Researcher: The target is mitochondrial Cx9C motif-containing protein 4 from leotiomyceta: MEGVDADPPCHPQACAIQACLTKNSYNEAKCRNQIIQLYKCCNALYTQKGEDAKTPSCPKSSLLKLKLKQIENGDF

The starting nanobody is: QVQLQESGGGLVQPGGSLRLSCAASGFTLDFYTTSWVRQAPGEGREWVSSISAFNDETYYDDSVKGRFTIARDNVKNTLYLLMDSLKSDDTAVYYCTTAGIFAVRRGEYHVWGQGTQVTVSS

Computed backbone of the complex, before any changes:
Amino acid sequence: MEGVDADPPCHPQACAIQACLTKNSYNEAKCRNQIIQLYKCCNALYTQKGEDAKTPSCPKSSLLKLKLKQIENGDF
Amino acid sequence: QVQLQESGGGLVQPGGSLRLSCAASGFTLDFYTTSWVRQAPGEGREWVSSISAFNDETYYDDSVKGRFTIARDNVKNTLYLLMDSLKSDDTAVYYCTTAGIFAVRRGEYHVWGQGTQVTVSS
């Protein structure tokens, strides 16, 4: 997953969300793809480095699991 | 749409405590640095405290360190400010506001609540 080795991990994906939100007047619905890409990067980080990994770009692993489940169910 | 609504203000004596709440609707607080900013009568707006996007790192102005605690409940989508040991200098309208993911103390604030009045007087 691109971004797992970034410093901080997943920083490029967080930047993409910020850019999208700024461009779209903070309308999260228009930025769902960027949000999904961040969550995928964060999942890869926790899988590769352990659930104790820390980055300012990722939610804690417990919240991430909830968000990924919502995406799989089409509920976000 | 997007709204922030503060509550919990009031009149207290010096040394008293208050708990402010800020409920967000129409957007998710997770993606933002969220902040408390206050404004005393005739003064400019003063940054008080922030909590970072995602990982919940907290930051405080020196004047409130040790007395105020910021917290965010991502399930209730609500920001809190627990205020202890209140002083007359804390009298102000308190606003919650959001900034970009990477803002820490100051940023371009994008969404503002209407404010809640805190008055500390004997």

Modeller: None of these binders has been made or tested; all structures and binding effects are predictions.

Researcher: Numbering sequentially, binder F31 touches target E28, I35 and Y39, while binder I101 touches target I17 and Q18. Would F31N with I101Y make a poorer binder?

Modeller: Yes, a poorer one is predicted, with no reliable pose. Asparagine may cover the partly hydrophobic patch badly, but either mutation could be responsible. The starting design remains our template.

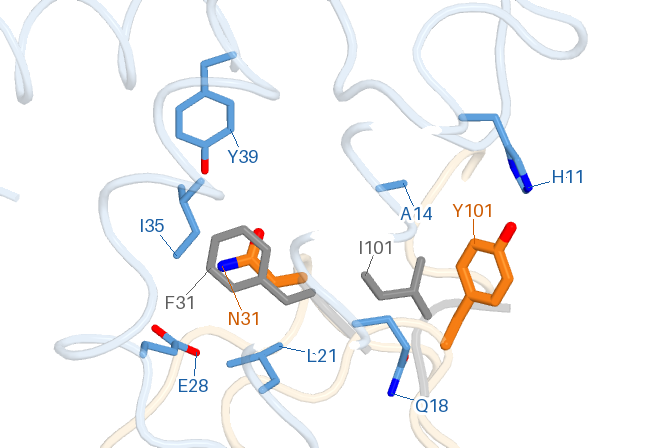
F31N and I101Y, overlaid on the earlier pose near target Q18, I35 and Y39, with old side chains gray, new ones orange and target residues blue. Each close-up shows one of several predicted models, with close polar atoms joined by dashes; the description keeps to bonds found in a majority of the models.

Researcher: Binder F102 contacts target H11, A14 and C15; binder H110 hydrogen-bonds to target Y26. How does F102G with H110D fare?

Modeller: It fares worse in the prediction, and its placement is uncertain. Removing both rings plausibly costs packing.

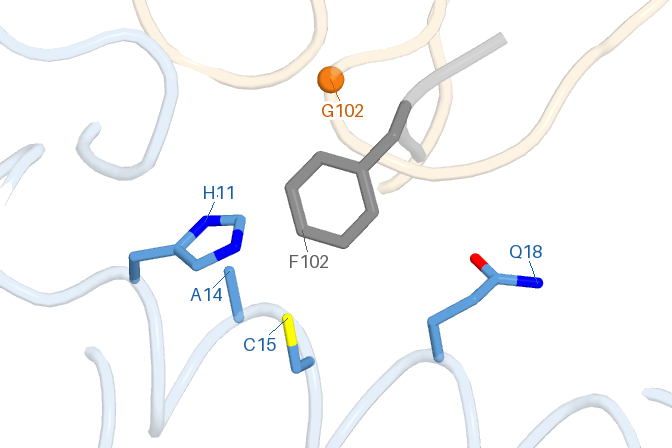
F102G beside target H11, A14 and C15.

Researcher: Binder D30 grazes target L63 and K67, and binder F54 lies against target L38, S57, C58 and P59. Does D30L with F54Y affect binding?

Modeller: It seems to: predicted binding improves greatly, making this the template. L30 packs against target L63, and Y54 keeps the old ring's partners. Leucine probably suits that hydrophobic neighbour better than aspartate, though the mutations' contributions aren't separated.

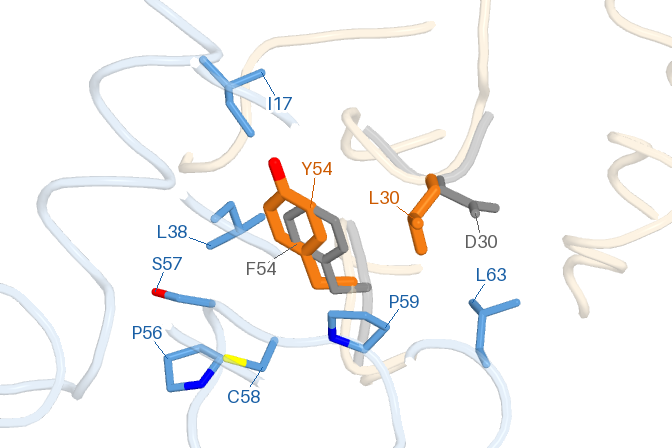
D30L and F54Y near target L38, P59 and L63.

Researcher: Binder Y32 touches target L21 and Y26; binder F102 still touches target H11 and C15. Which binds more tightly, the Y32I/F102I mutant or the template?

Modeller: The template, as modelled. I32 keeps both partners, but I102 has no stable contact, and binder I101 loses its backbone hydrogen bond to target Q18. Those losses may explain it.

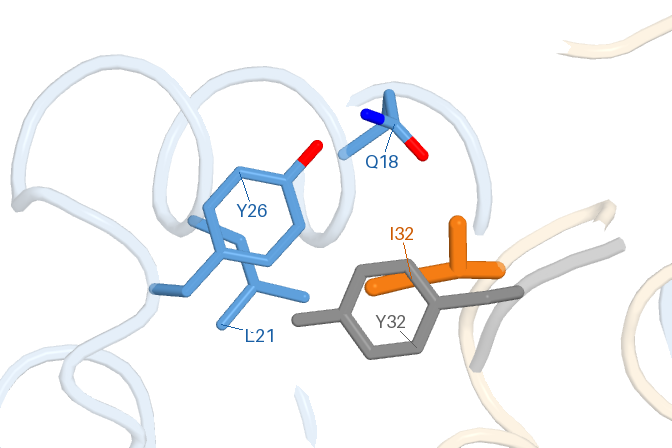
Y32I beside target Q18, L21 and Y26.

Researcher: In CDR2, Y54 rests on target L38 and loop residues 57–59, and binder N55 on target P56. Does Y54F with N55D compromise binding?

Modeller: No, predicted binding is about the same, and the template stays. Both replacements keep those contacts, suggesting the hydroxyl is dispensable in this setting.

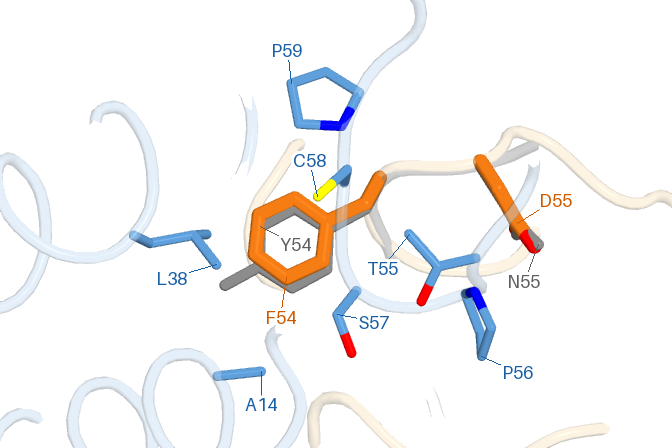
Y54F and N55D near target L38, P56 and P59.

Researcher: Binder Y32 and H110 both contact target Y26. Does Y32V with H110F tend to improve or spoil binding?

Modeller: It is predicted to do neither, so neither mutation is kept. V32 loses target L21, while F110 contacts target T22 and Y26 without a hydrogen bond. Added packing from binder V2, F27 and F31 may compensate.

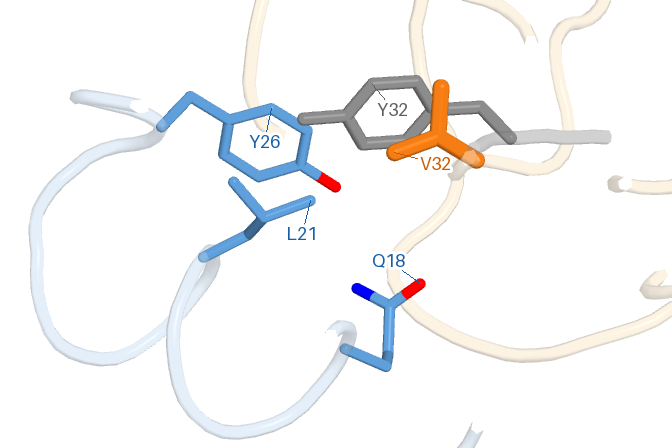
Y32V beside target L21 and Y26.

Researcher: Suppose Y32N and Y54R replace the rings facing target L21 and L38, respectively. Is the binder poorer?

Modeller: Yes, far poorer by prediction, with no dependable pose. Polar or charged replacements probably suit those hydrophobic neighbours badly.

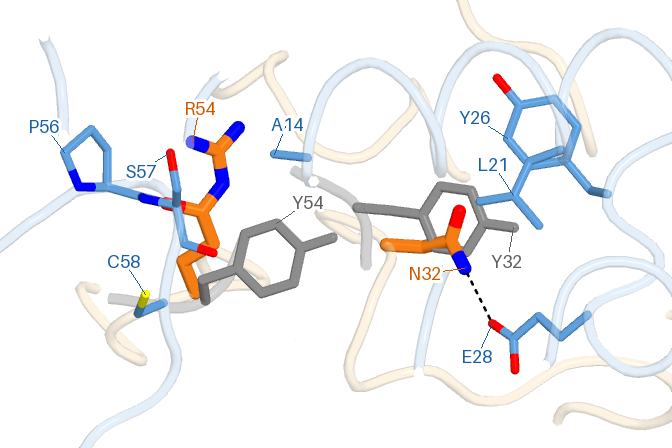
Y32N and Y54R near target L21, Y26 and S57.

Researcher: Binder T28 hydrogen-bonds to target E28, and binder L30 touches target L63. How does T28S with L30D fare?

Modeller: Far worse, computationally, and it cannot be placed confidently. Serine keeps a hydroxyl, so trading leucine for a charge is the likelier cause, though unproven.

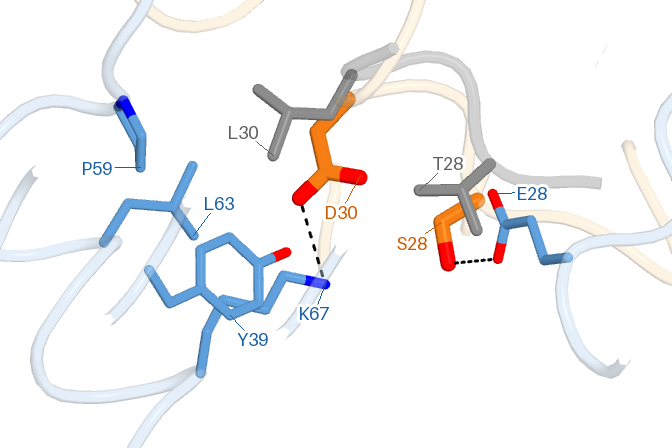
T28S and L30D near target E28, L63 and K67.

Researcher: Binder T28 makes two hydrogen bonds with target E28, one through backbone. Does T28D alone affect binding?

Modeller: It seems to: modelled binding improves, and D28 enters the template. It keeps the backbone bond and exchanges the other for a salt bridge to target K67, the likely source of the gain. Binder Y32 also gains a hydrogen bond to target E28, while binder H110 loses its bond to target Y26.

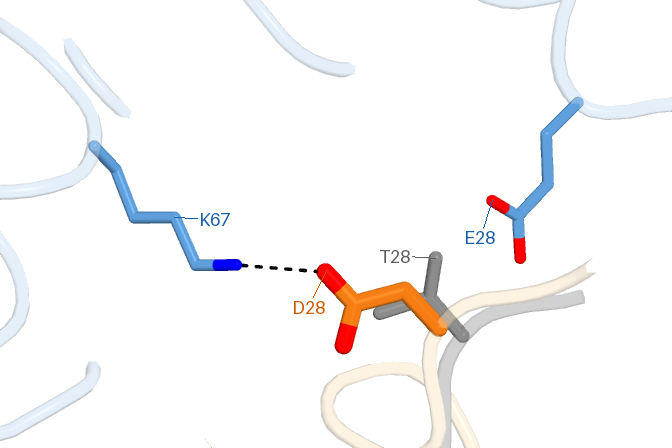
T28D beside target E28 and K67.

Researcher: Binder D28 now pairs with target K67, and binder Y54 touches target A14, L38, S57 and C58. Which binds more tightly, the D28T/Y54F mutant or the template?

Modeller: The template is predicted to. T28 regains its second bond to target E28, and F54 still packs, so the missing salt bridge is a plausible cause.

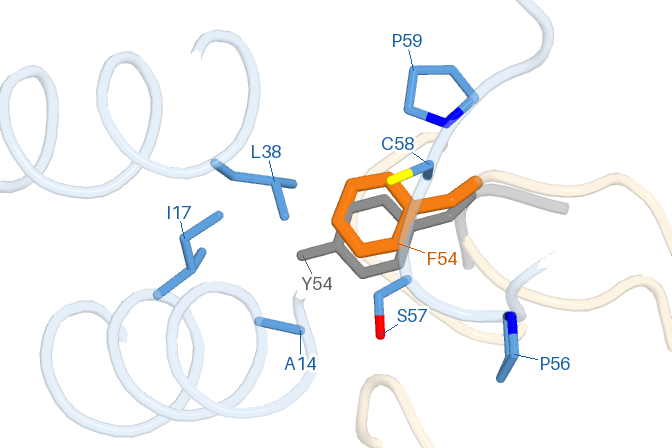
Y54F near target A14, L38 and C58.

Researcher: In CDR3, A103, R105 and Y109 make no lasting target contact. Do A103S, R105G and Y109F together compromise binding?

Modeller: They don't; they strengthen predicted binding, and all join the template. Of the three, only F109 makes contact, against target Y26. Target Q18 now hydrogen-bonds to binder Y54 and the F31 backbone, while binder I101 and F102 lose contacts. Aromatic packing or a changed loop shape could help, but no single mutation can take credit.

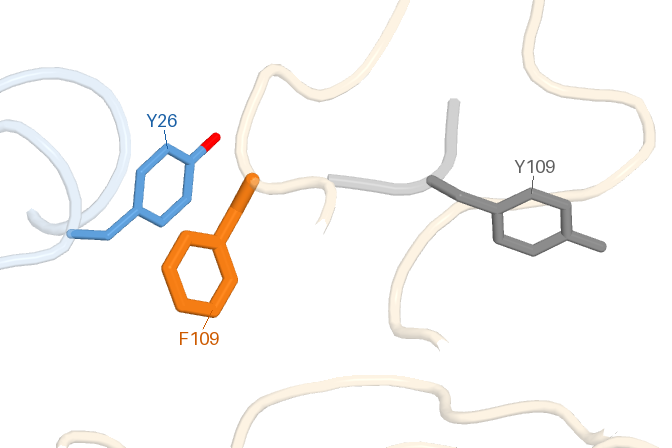
Y109F beside target Y26, with the old binder overlaid on the new pose.

Researcher: Binder F102 now lacks a steady partner, and binder E108 only brushes target Y26. Does F102H with E108R improve or spoil binding?

Modeller: It tends to improve predicted binding, and both are carried forward. H102 stays unengaged and R108 still just skims target Y26, so the contacts don't explain the gain.

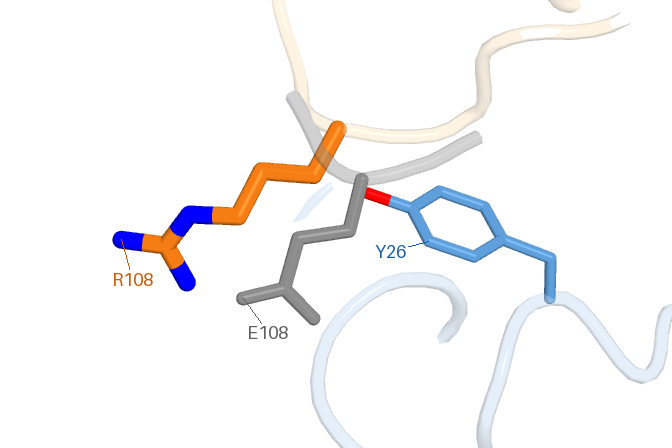
E108R beside target Y26.

Researcher: Binder F31 nestles against target I17, E28 and I35. Would F31Y make a poorer binder?

Modeller: Yes, a poorer one is expected. Y31 keeps the backbone bond to target Q18 and gains a hydrogen bond to target Y39, but loses target I17. Accommodating the hydroxyl may pull the ring from more valuable hydrophobic packing.

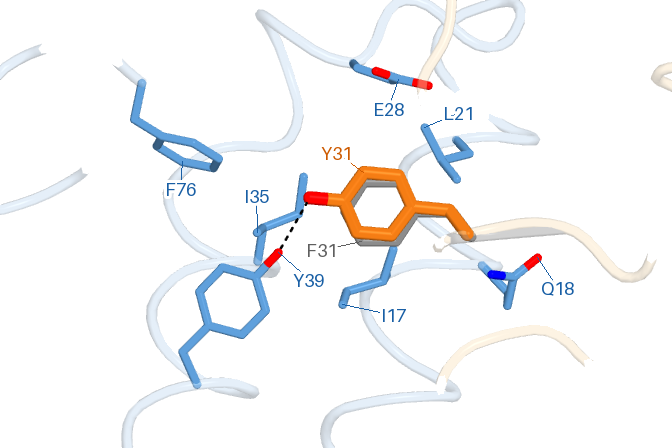
F31Y among target I17, I35 and Y39.

Researcher: Binder L30 now touches target Y39, and binder Y32 engages target L21, Y26 and E28. How does L30Y with Y32N fare?

Modeller: Far worse in the prediction, with no trustworthy pose. Both mutants containing N32 fare badly, suggesting that position needs hydrophobic surface, although neither isolates it. The bulkier Y30 could also interfere.

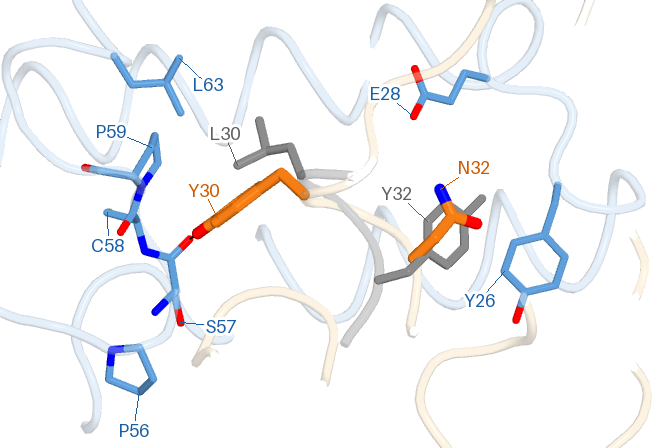
L30Y and Y32N near target Y26, E28 and L63.

Researcher: Binder F109 leans on target Y26. Does F109V affect binding?

Modeller: It seems to: computed binding weakens. V109 holds no stable contact, probably because valine is too short. This single mutation supports a role for the ring.

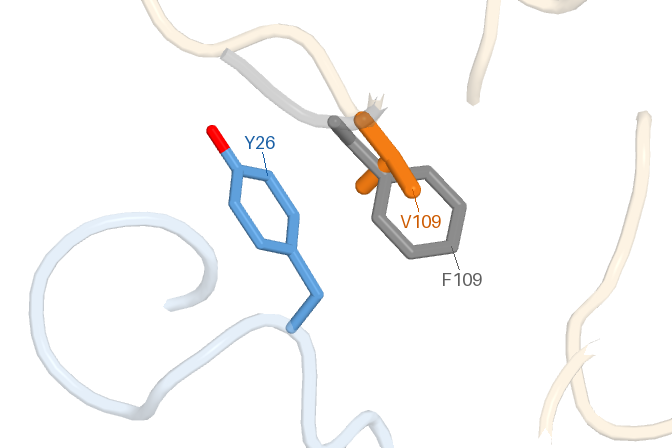
F109V beside target Y26.

Researcher: Binder Y54 packs around target L38 and hydrogen-bonds to target Q18; binder E57 has no regular partner. Which binds more tightly, the Y54F/E57R mutant or the template?

Modeller: The template, by prediction. F54 still packs but cannot make that bond, and binder F31 loses target I17. The hydroxyl may matter now that it has a partner, though R57 could act through its charge without steady contact.

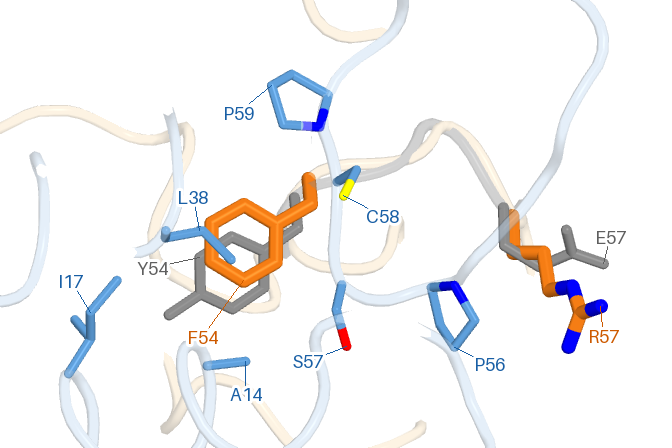
Y54F and E57R near target A14, I17 and L38.

Researcher: Binder D28, Y54 and F109 engage target K67, Q18 and Y26, respectively. Do D28M, Y54F and F109N compromise binding?

Modeller: Yes, predicted binding is severely compromised. M28 keeps the backbone bond to target E28 and F54 still packs, but the salt bridge, the hydroxyl's hydrogen bond and the ring contact at 109 all disappear. The losses probably add up.

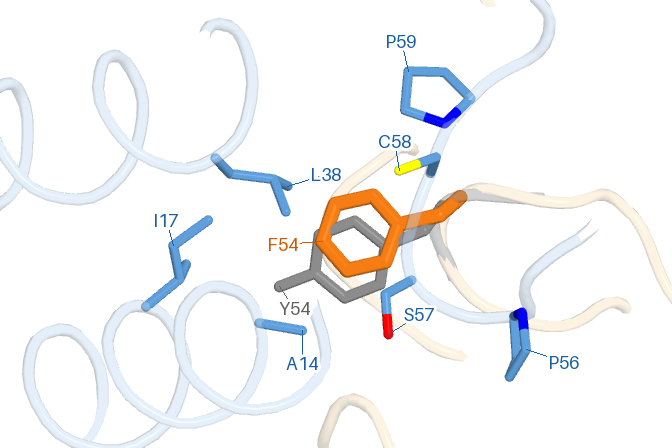
Y54F near target L38, S57 and P59.

Researcher: Which design is best overall?

Modeller: The template carrying T28D, D30L, F54Y, F102H, A103S, R105G, E108R and Y109F. It has a confidently modelled interface and is predicted to bind far better than the start: QVQLQESGGGLVQPGGSLRLSCAASGFDLLFYTTSWVRQAPGEGREWVSSISAYNDETYYDDSVKGRFTIARDNVKNTLYLLMDSLKSDDTAVYYCTTAGIHSVGRGRFHVWGQGTQVTVSS

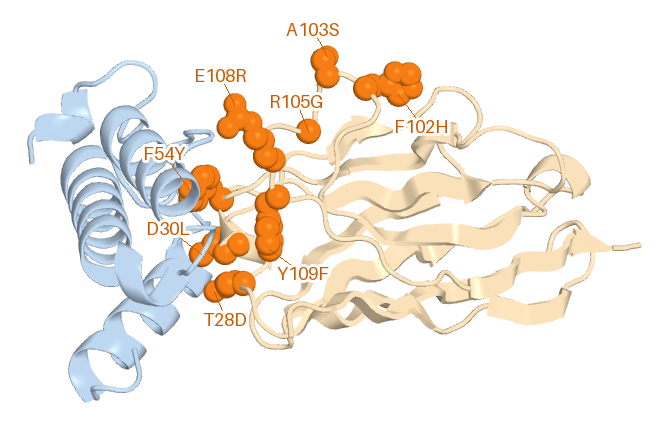
The final complex, with the target pale blue, the binder pale orange and side chains changed from the start as orange spheres.

Researcher: What does this target want from a binder?

Modeller: In CDR1, the predictions favor aspartate at 28 for target K67, leucine at 30 near target Y39 or L63, phenylalanine at 31 against target I17 and I35, and tyrosine at 32 against target L21 and Y26. Elsewhere they favor tyrosine at 54, packing around target L38 while bonding to target Q18, and phenylalanine at 109 against target Y26. Single mutations support the choices at 28, 31 and 109; the others rest on combinations.

They disfavor a hydroxyl on the ring at 31, a short side chain at 109 and, less certainly, aspartate at 30, asparagine at 32 or arginine at 54. Polar groups appear to help where they find a partner without sacrificing hydrophobic packing.